# A nanobody against a TerB family tellurite resistance protein

The target, a TerB family tellurite resistance protein from Cryomorphaceae (possibly a single domain of it): MEATLSKDTVALIDKLKSLVEKKGIVKDDVVKLLTELRPHFIEQKEPLITRVTRLTAEYIDDKGTFDINLLAEEDEEGNIDQDIDMNSEDSFNDVKENFLYLLDLFAHPENSVNKEELQRIKAIYLDRDMF

The starting nanobody: QVQLVESGGGLAKPGGSLRLSCVATGTGFNIIFMGWYRQAPGKDRELVAEIFINGTIKYADSVKGRFTISRDDAKNAVYLQMSDLKSEDTAVYYCNIDAVPYSGSRGLGRDYWGQGTRVTVSS

Folding the sequences together gives this model.
């Protein structure tokens, strides 16, 4: 059962998007909003998003940023580099773009492609011993 | 502090059955997820089955129709009934829970893992 998100949930997602668009990943602010958001996903019976929300908050709390390249593509050998190059001049924008992508997945739980992406992201976290 | 006590692993023949059990001990928490992951030699750990607090269940495609997960919130226990076992089910099976303290002050909770129980399926 994949209900439309509540107004309060949408508002929190939008608030988090706006914060990140304006300031990037400010660790304490982002972790706080993700923490506030998780009970809403629990109430709306969104188990996959519920798990990914916590893991994301823990990752950012531990690392201080979101240096995971969710938008990475396979190279010709089938390898995927899941890390954002934090020494790159583009790193600030890459972090923002990847985190905003994740928030777009949270905002549209009814979309089956988004669910597949969230499963992949959970697998990335498992691979990194996040849980 | 939450601690997980696993039991029920062992040796089975193809087509056989095993039942895994895991009890979360300790007090002062609500369990959001309970579930089972497994890891075969040389492979990544993968989800087998998990149950969300509202009863929603997720199974790996490879075990659907053969494995059944259940939880008993009164006992803080999760069970995995494994039927029609195959050699590819051979792995160490890990109990996993996502638990939040009653205080609610953190809101996020954390994962707890069992030490693992070995399941071997061979003729």
């Amino acid at each position: 059962m994949e209900a439309t998100l509540s107004k309060d949930t949408v508002a929190l997602i939008d608030k988090l998007k706006s914060l990140v668009e304006k300031k990037g990943i400010v660790k304490d602010d982002v972790v706080k909003l993700l923490t506030e958001l998780r009970p809403h996903f629990i109430e709306q019976k969104e188990p996959l998003i519920t798990r990914v929300t916590r893991l994301t908050a823990e990752y950012i709390d531990d690392k201080g940023t979101f240096d995971i390249n969710l938008l990475a593509e396979e190279d010709e050998e089938g390898n995927i580099d899941q890390d954002i190059d934090m020494n790159s001049e583009d790193s600030f924008n890459d972090v923002k773009e990847n985190f905003l992508y994740l928030l777009d997945l949270f905002a549209h739980p009814e979309n089956s492609v988004n669910k597949e992406e969230l499963q992949r992201i959970k697998a990335i976290y498992l691979d990194r011993d996040m849980f | 502090q939450v601690q997980l006590v696993e039991s029920g692993g062992g040796l089975a023949k193809p087509g056989g059955s095993l039942r895994l059990s895991c009890v979360a001990t300790g007090t002062g928490f609500n369990i959001i997820f309970m579930g089972w992951y497994r890891q075969a030699p040389g492979k990544d750990r993968e989800l087998v089955a998990e149950i969300f607090i509202n009863g929603t269940i997720k199974y790996a495609d490879s075990v659907k129709g053969r494995f059944t997960i259940s939880r008993d919130d009164a006992k803080n226990a999760v069970y995995l009934q494994m039927s029609d076992l195959k050699s590819e089910d051979t792995a160490v099976y890990y109990c996993n829970i996502d638990a939040v303290p009653y205080s609610g002050s953190r809101g996020l909770g954390r994962d707890y893992w069992g030490q693992g129980t070995r399941v071997t399926v061979s003729s």

The site was largely helical. It presented the target's basic R38, R51, R54 and K122, a patch formed by I42, K45, P47, L48 and T50, and the hydrophobic L126 and F131. The nanobody met the patch with CDR1 and CDR2, the basic residues mainly with its acidic E50, D98 and D111, and L126 and F131 with framework aromatics.

All structures and outcomes here were predicted computationally, and none was tested in the laboratory. Numbering runs sequentially along each chain and follows no antibody scheme. Mutations were always made in the nanobody, and each variant was built on and compared with the incumbent, the best design up to that point.

## CDR3 and the target's arginines

The mutation D111->Y weakened the modelled interaction. The aspartate had formed salt bridges with the target's R51 and R54, whereas the tyrosine only rested against those arginines and F131. The added aromatic contact apparently could not repay the loss of charge pairing, and the starting design remained the incumbent.

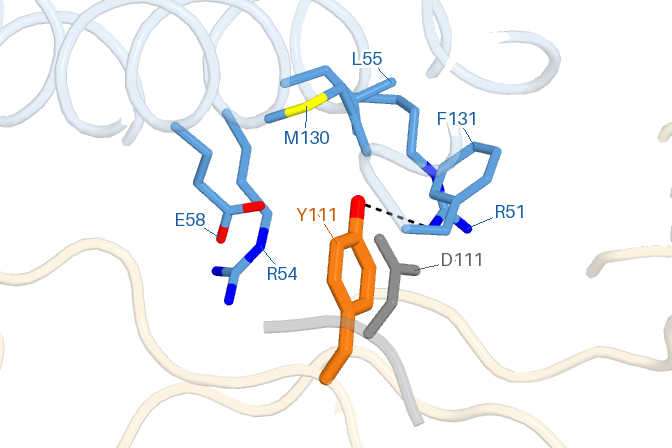
D111->Y near the target's R51, R54 and F131, with the old side chain gray, the new one orange and target residues blue. In every panel, a dashed line is a polar contact in that particular model; the discussion ignores those that don't recur across predictions.

With G107->K and L108->R together, the modelled interaction became much weaker. G107 had grazed the target's T35 and R38, while L108 had lain against T35, R54 and A57 and hydrogen-bonded to R38 through its backbone. The variant could not be placed reliably on the target. Repulsion between the new positive charges and the target's arginines was a plausible cause, though neither mutation was tested alone.

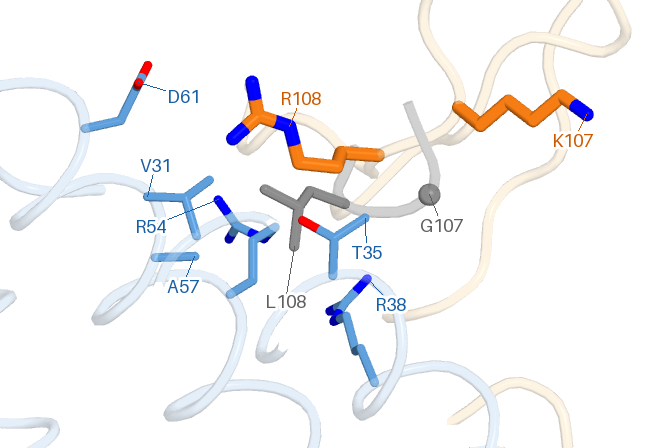
G107->K and L108->R laid onto the incumbent's pose, near the target's T35, R38, R54 and A57.

Combining N96->L, R110->S and D111->N also gave a far weaker predicted interaction, with no dependable binding geometry. N96 had hydrogen-bonded to the target's R51, D111 had paired with R51 and R54, and R110 had only brushed R54 and E58. Leucine's side chain cannot hydrogen-bond and asparagine carries no charge, so the arginines probably lost needed partners.

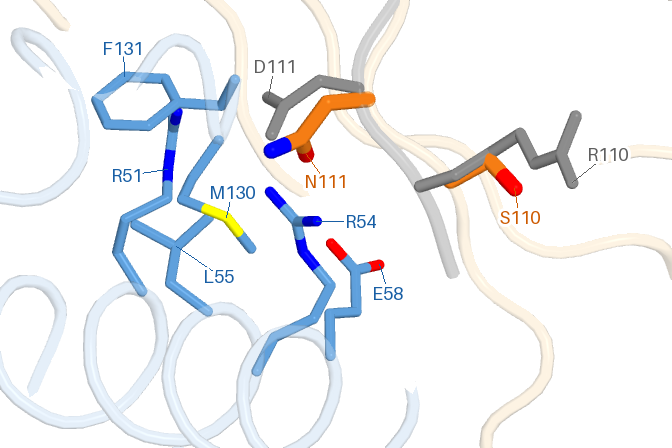
R110->S and D111->N laid onto the incumbent's pose, near the target's R51, R54 and E58.

T56->V in CDR2, paired with D98->E, left the modelled interaction essentially unchanged. Valine sat against the target's P47, which threonine had scarcely reached, and the longer glutamate kept the aspartate's salt bridges to R38 and R54. Elsewhere, the nanobody's L108 lost its backbone hydrogen bond to R38. Gain and loss may have cancelled, and the variant was not kept.

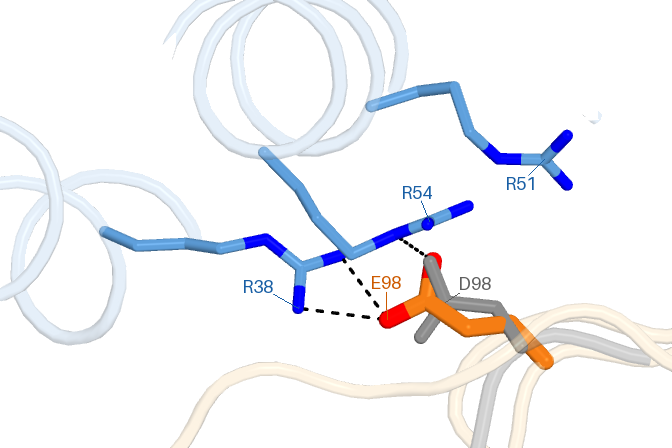
D98->E beside the target's R38, R51 and R54.

## The loops around the target's P47

A variant carrying F33->L, G109->M and R110->T sharply weakened the modelled interaction and yielded no trustworthy pose. In CDR1, F33 had nestled against the target's P47, T50 and R51, while G109 and R110 in CDR3 had only skimmed R54 and E58. Losing the ring was a possible cause, but so was crowding from a methionine in place of glycine.

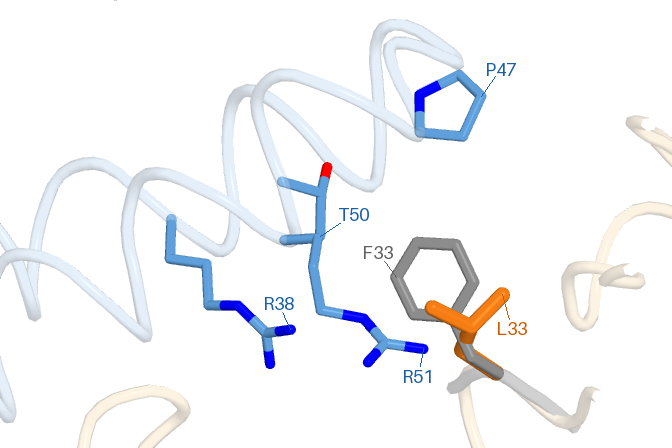
F33->L laid onto the incumbent's pose, near the target's P47, T50 and R51.

The set N54->G, K58->L and D98->E made the modelled interaction stronger. The nanobody's K58 had hardly touched the target's Q119, but leucine there settled against L48, replacing a positive charge with a hydrophobic contact. G54 gave up the asparagine's marginal contact with the target's K45, E98 preserved the salt bridges to R38 and R54, and the nanobody's I32 slipped off I42. The leucine offered the most obvious explanation, although it was not isolated. All three mutations passed into the new incumbent.

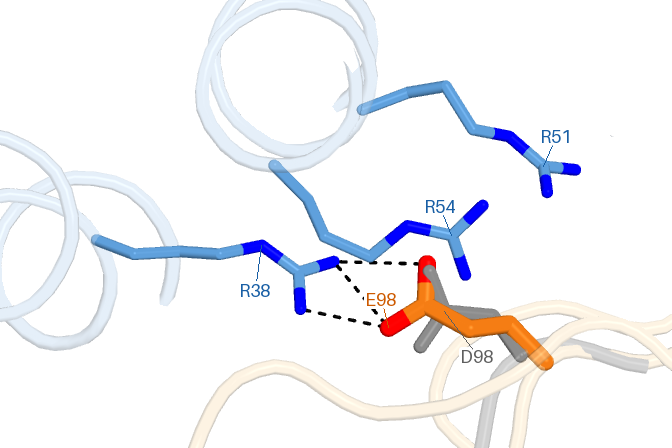
D98->E with the target's R38, R51 and R54.

When F33->V was joined by F52->M, the computed interaction weakened greatly. F33 had covered the target's P47, T50 and R51, and F52 had covered I42, K45, P47 and T50. Removing both rings probably took too much packing from around P47, but without a reliable pose the new contacts could not be read.

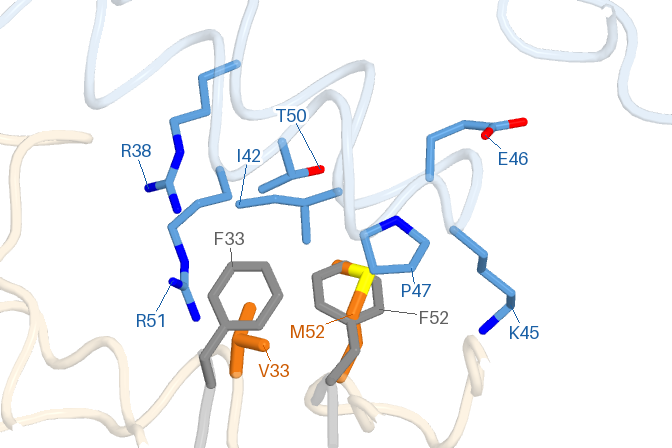
F33->V and F52->M near the target's I42, K45, P47, T50 and R51.

N30->R with G54->D made no appreciable difference to the modelled interaction. Neither original residue had held a steady contact. The arginine now grazed the target's I42, the aspartate leaned on K45 without a salt bridge, and the nanobody's E98 gained a salt bridge to R51. These contacts did not explain the lack of a gain, and the incumbent stayed.

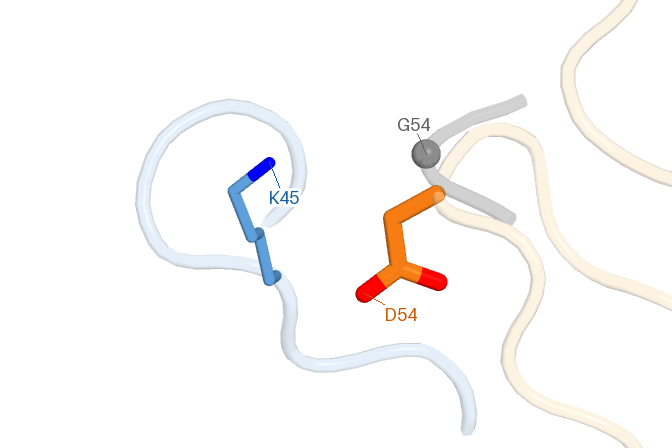
G54->D beside the target's K45.

On its own, F33->L made the modelled interaction far weaker. The phenylalanine's contacts with the target's P47, T50 and R51 gave way to an uncertain pose, so this mutation could have accounted for the loss in the earlier variant that contained it. Leucine is hydrophobic too, which suggested that the ring's size and flat shape mattered.

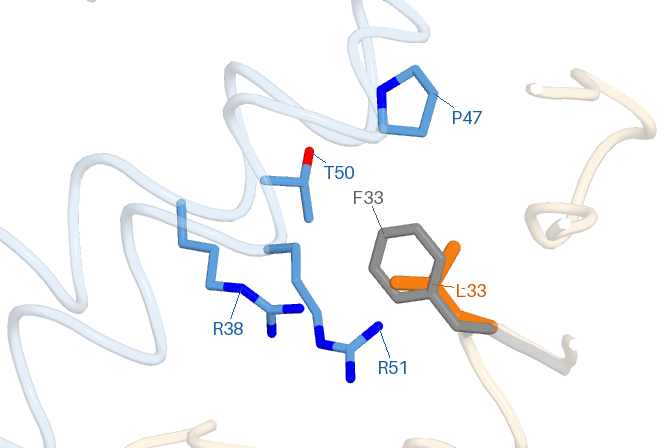
F33->L near the target's R38, P47, T50 and R51.

F33->E likewise produced a much weaker predicted interaction. A glutamate might in principle have paired with the target's R51, but no convincing complex emerged. A charged side chain was presumably a poor substitute for a ring lying against P47 and T50.

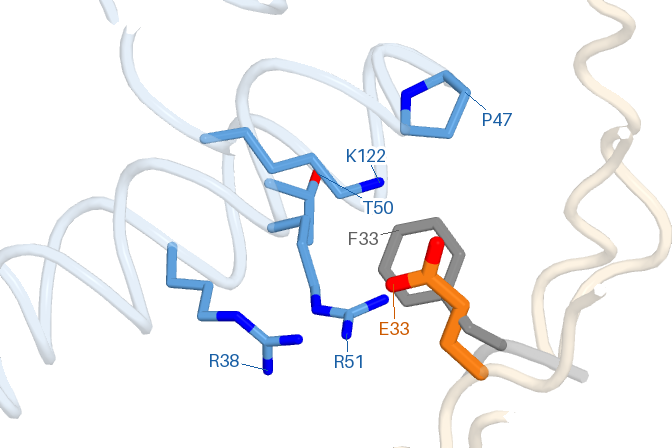
F33->E near the target's R38, P47, T50, R51 and K122.

The modelled interaction was also far weaker with F33->W, again without a dependable pose. Tryptophan kept the aromatic character, but its larger ring system may not have fitted among the target's P47, T50 and R51. Together, these substitutions pointed to a space closely matched to phenylalanine.

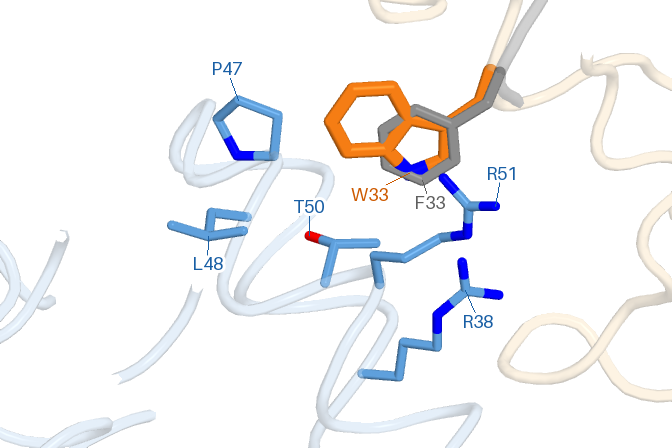
F33->W near the target's P47, L48, T50 and R51.

Introduced alone, T56->V strengthened the modelled interaction. Threonine already rested on the target's P47 in this incumbent, and valine kept that contact, while the nanobody's F52 gained contact with E46 and its L58 with P47. Exchanging a hydroxyl for a methyl group probably let CDR2 sit more snugly on the nonpolar proline. The same mutation had brought no gain in the earlier pairing with D98->E, so its value seemed to depend on neighbors such as L58. V56 was carried forward.

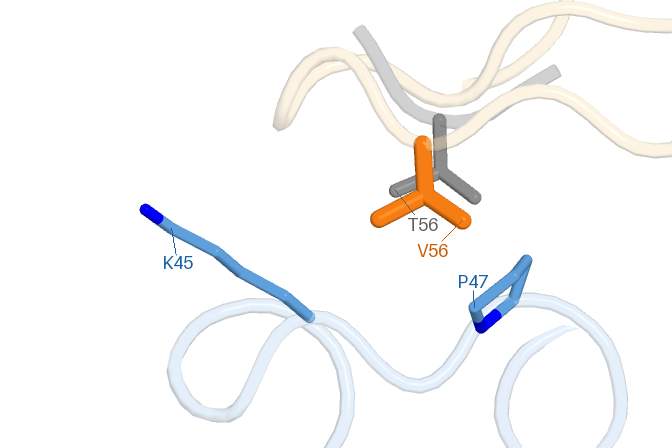
T56->V beside the target's K45 and P47.

## The rim of the site and its center

F52->L together with R106->P gave a stronger modelled interaction. Leucine kept the target's K45 and P47 but gave up the phenylalanine's contacts with I42, E46 and T50. In CDR3, proline lay against the target's P39, where arginine had only brushed T35. The nanobody's V56 also reached K45, while its L108 lost contact with R54. Proline may have helped by stiffening the loop and removing a positive charge near a basic surface, but the credit could not be divided. Both mutations entered the incumbent.

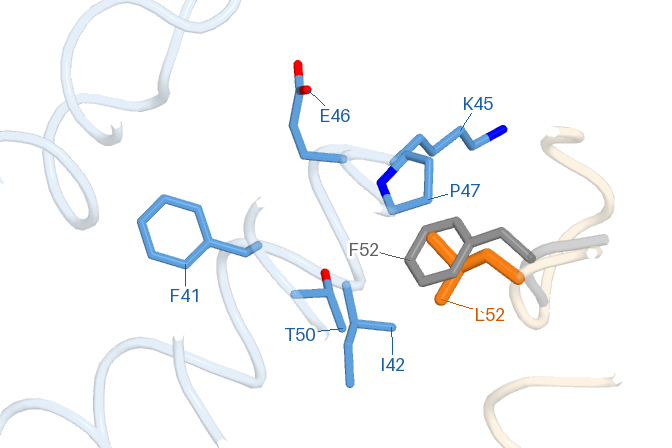
F52->L near the target's I42, K45, E46, P47 and T50.

Reverting L52->F, V56->T and L58->K at once left the modelled interaction much weaker. F52 regained the target's I42 and T50, but T56 held only P47 and lost K45, and K58 left L48 for a faint contact with Q119. The nanobody's I32 also came off I42, a contact it had recovered in the incumbent. The result supported the aliphatic CDR2 residues as a group, and the incumbent kept them.

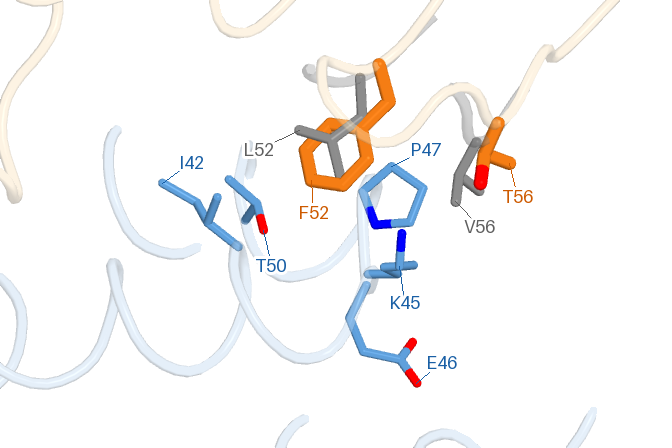
L52->F and V56->T near the target's I42, K45, P47 and T50.

Finally, F33->M, G107->N and G109->Y weakened the predicted interaction severely, leaving no reliable pose. Flexible methionine replaced the ring on the target's P47, T50 and R51. G107 had lightly touched T35, R38 and P39, and G109 had skimmed R54 and E58, so larger residues there may have crowded the loop. The loss fitted the other results at position 33, though the glycine mutations could have contributed.

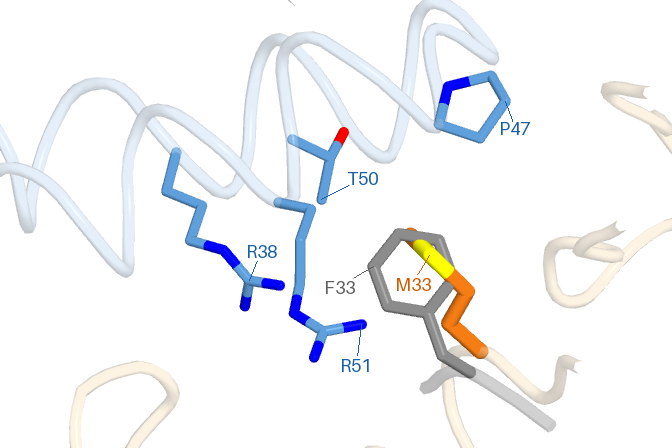
F33->M near the target's R38, P47, T50 and R51.

## The interface as a whole

The best design carried F52->L, N54->G, T56->V, K58->L, D98->E and R106->P. Its modelled interaction was far stronger than that of the starting nanobody, and its interface was predicted with confidence.

Its sequence: QVQLVESGGGLAKPGGSLRLSCVATGTGFNIIFMGWYRQAPGKDRELVAEILIGGVILYADSVKGRFTISRDDAKNAVYLQMSDLKSEDTAVYYCNIEAVPYSGSPGLGRDYWGQGTRVTVSS

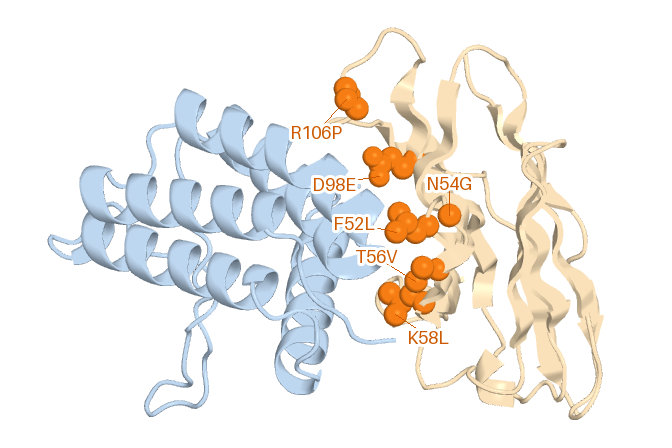
The whole final complex, with the target pale blue, the nanobody pale orange and side chains that differ from the start as orange spheres.

The predictions favored phenylalanine at nanobody position 33, against the target's P47, T50 and R51. Around it they favored aliphatic L52, V56 and L58 over the target's K45, P47 and L48, along with P106 against P39, although only V56 was isolated.

For the target's basic residues, the predictions favored acidic partners: aspartate at nanobody position 111 for R51 and R54, and either aspartate or glutamate at 98 for R38 and R54. The nanobody's N96 and L108 stayed in place against R51 and T35, respectively. Its E50, paired with R51 and K122, and its Y37 and W113, on L126 and F131, also persisted but were never varied.

The clearest things to avoid were replacing F33, whether with a smaller, larger or charged residue, and removing the charge at 111. Less certainly, since these mutations came only in combinations, the predictions disfavored positive charges at 107 and 108, bulky residues at 109, and a return to lysine at nanobody position 58.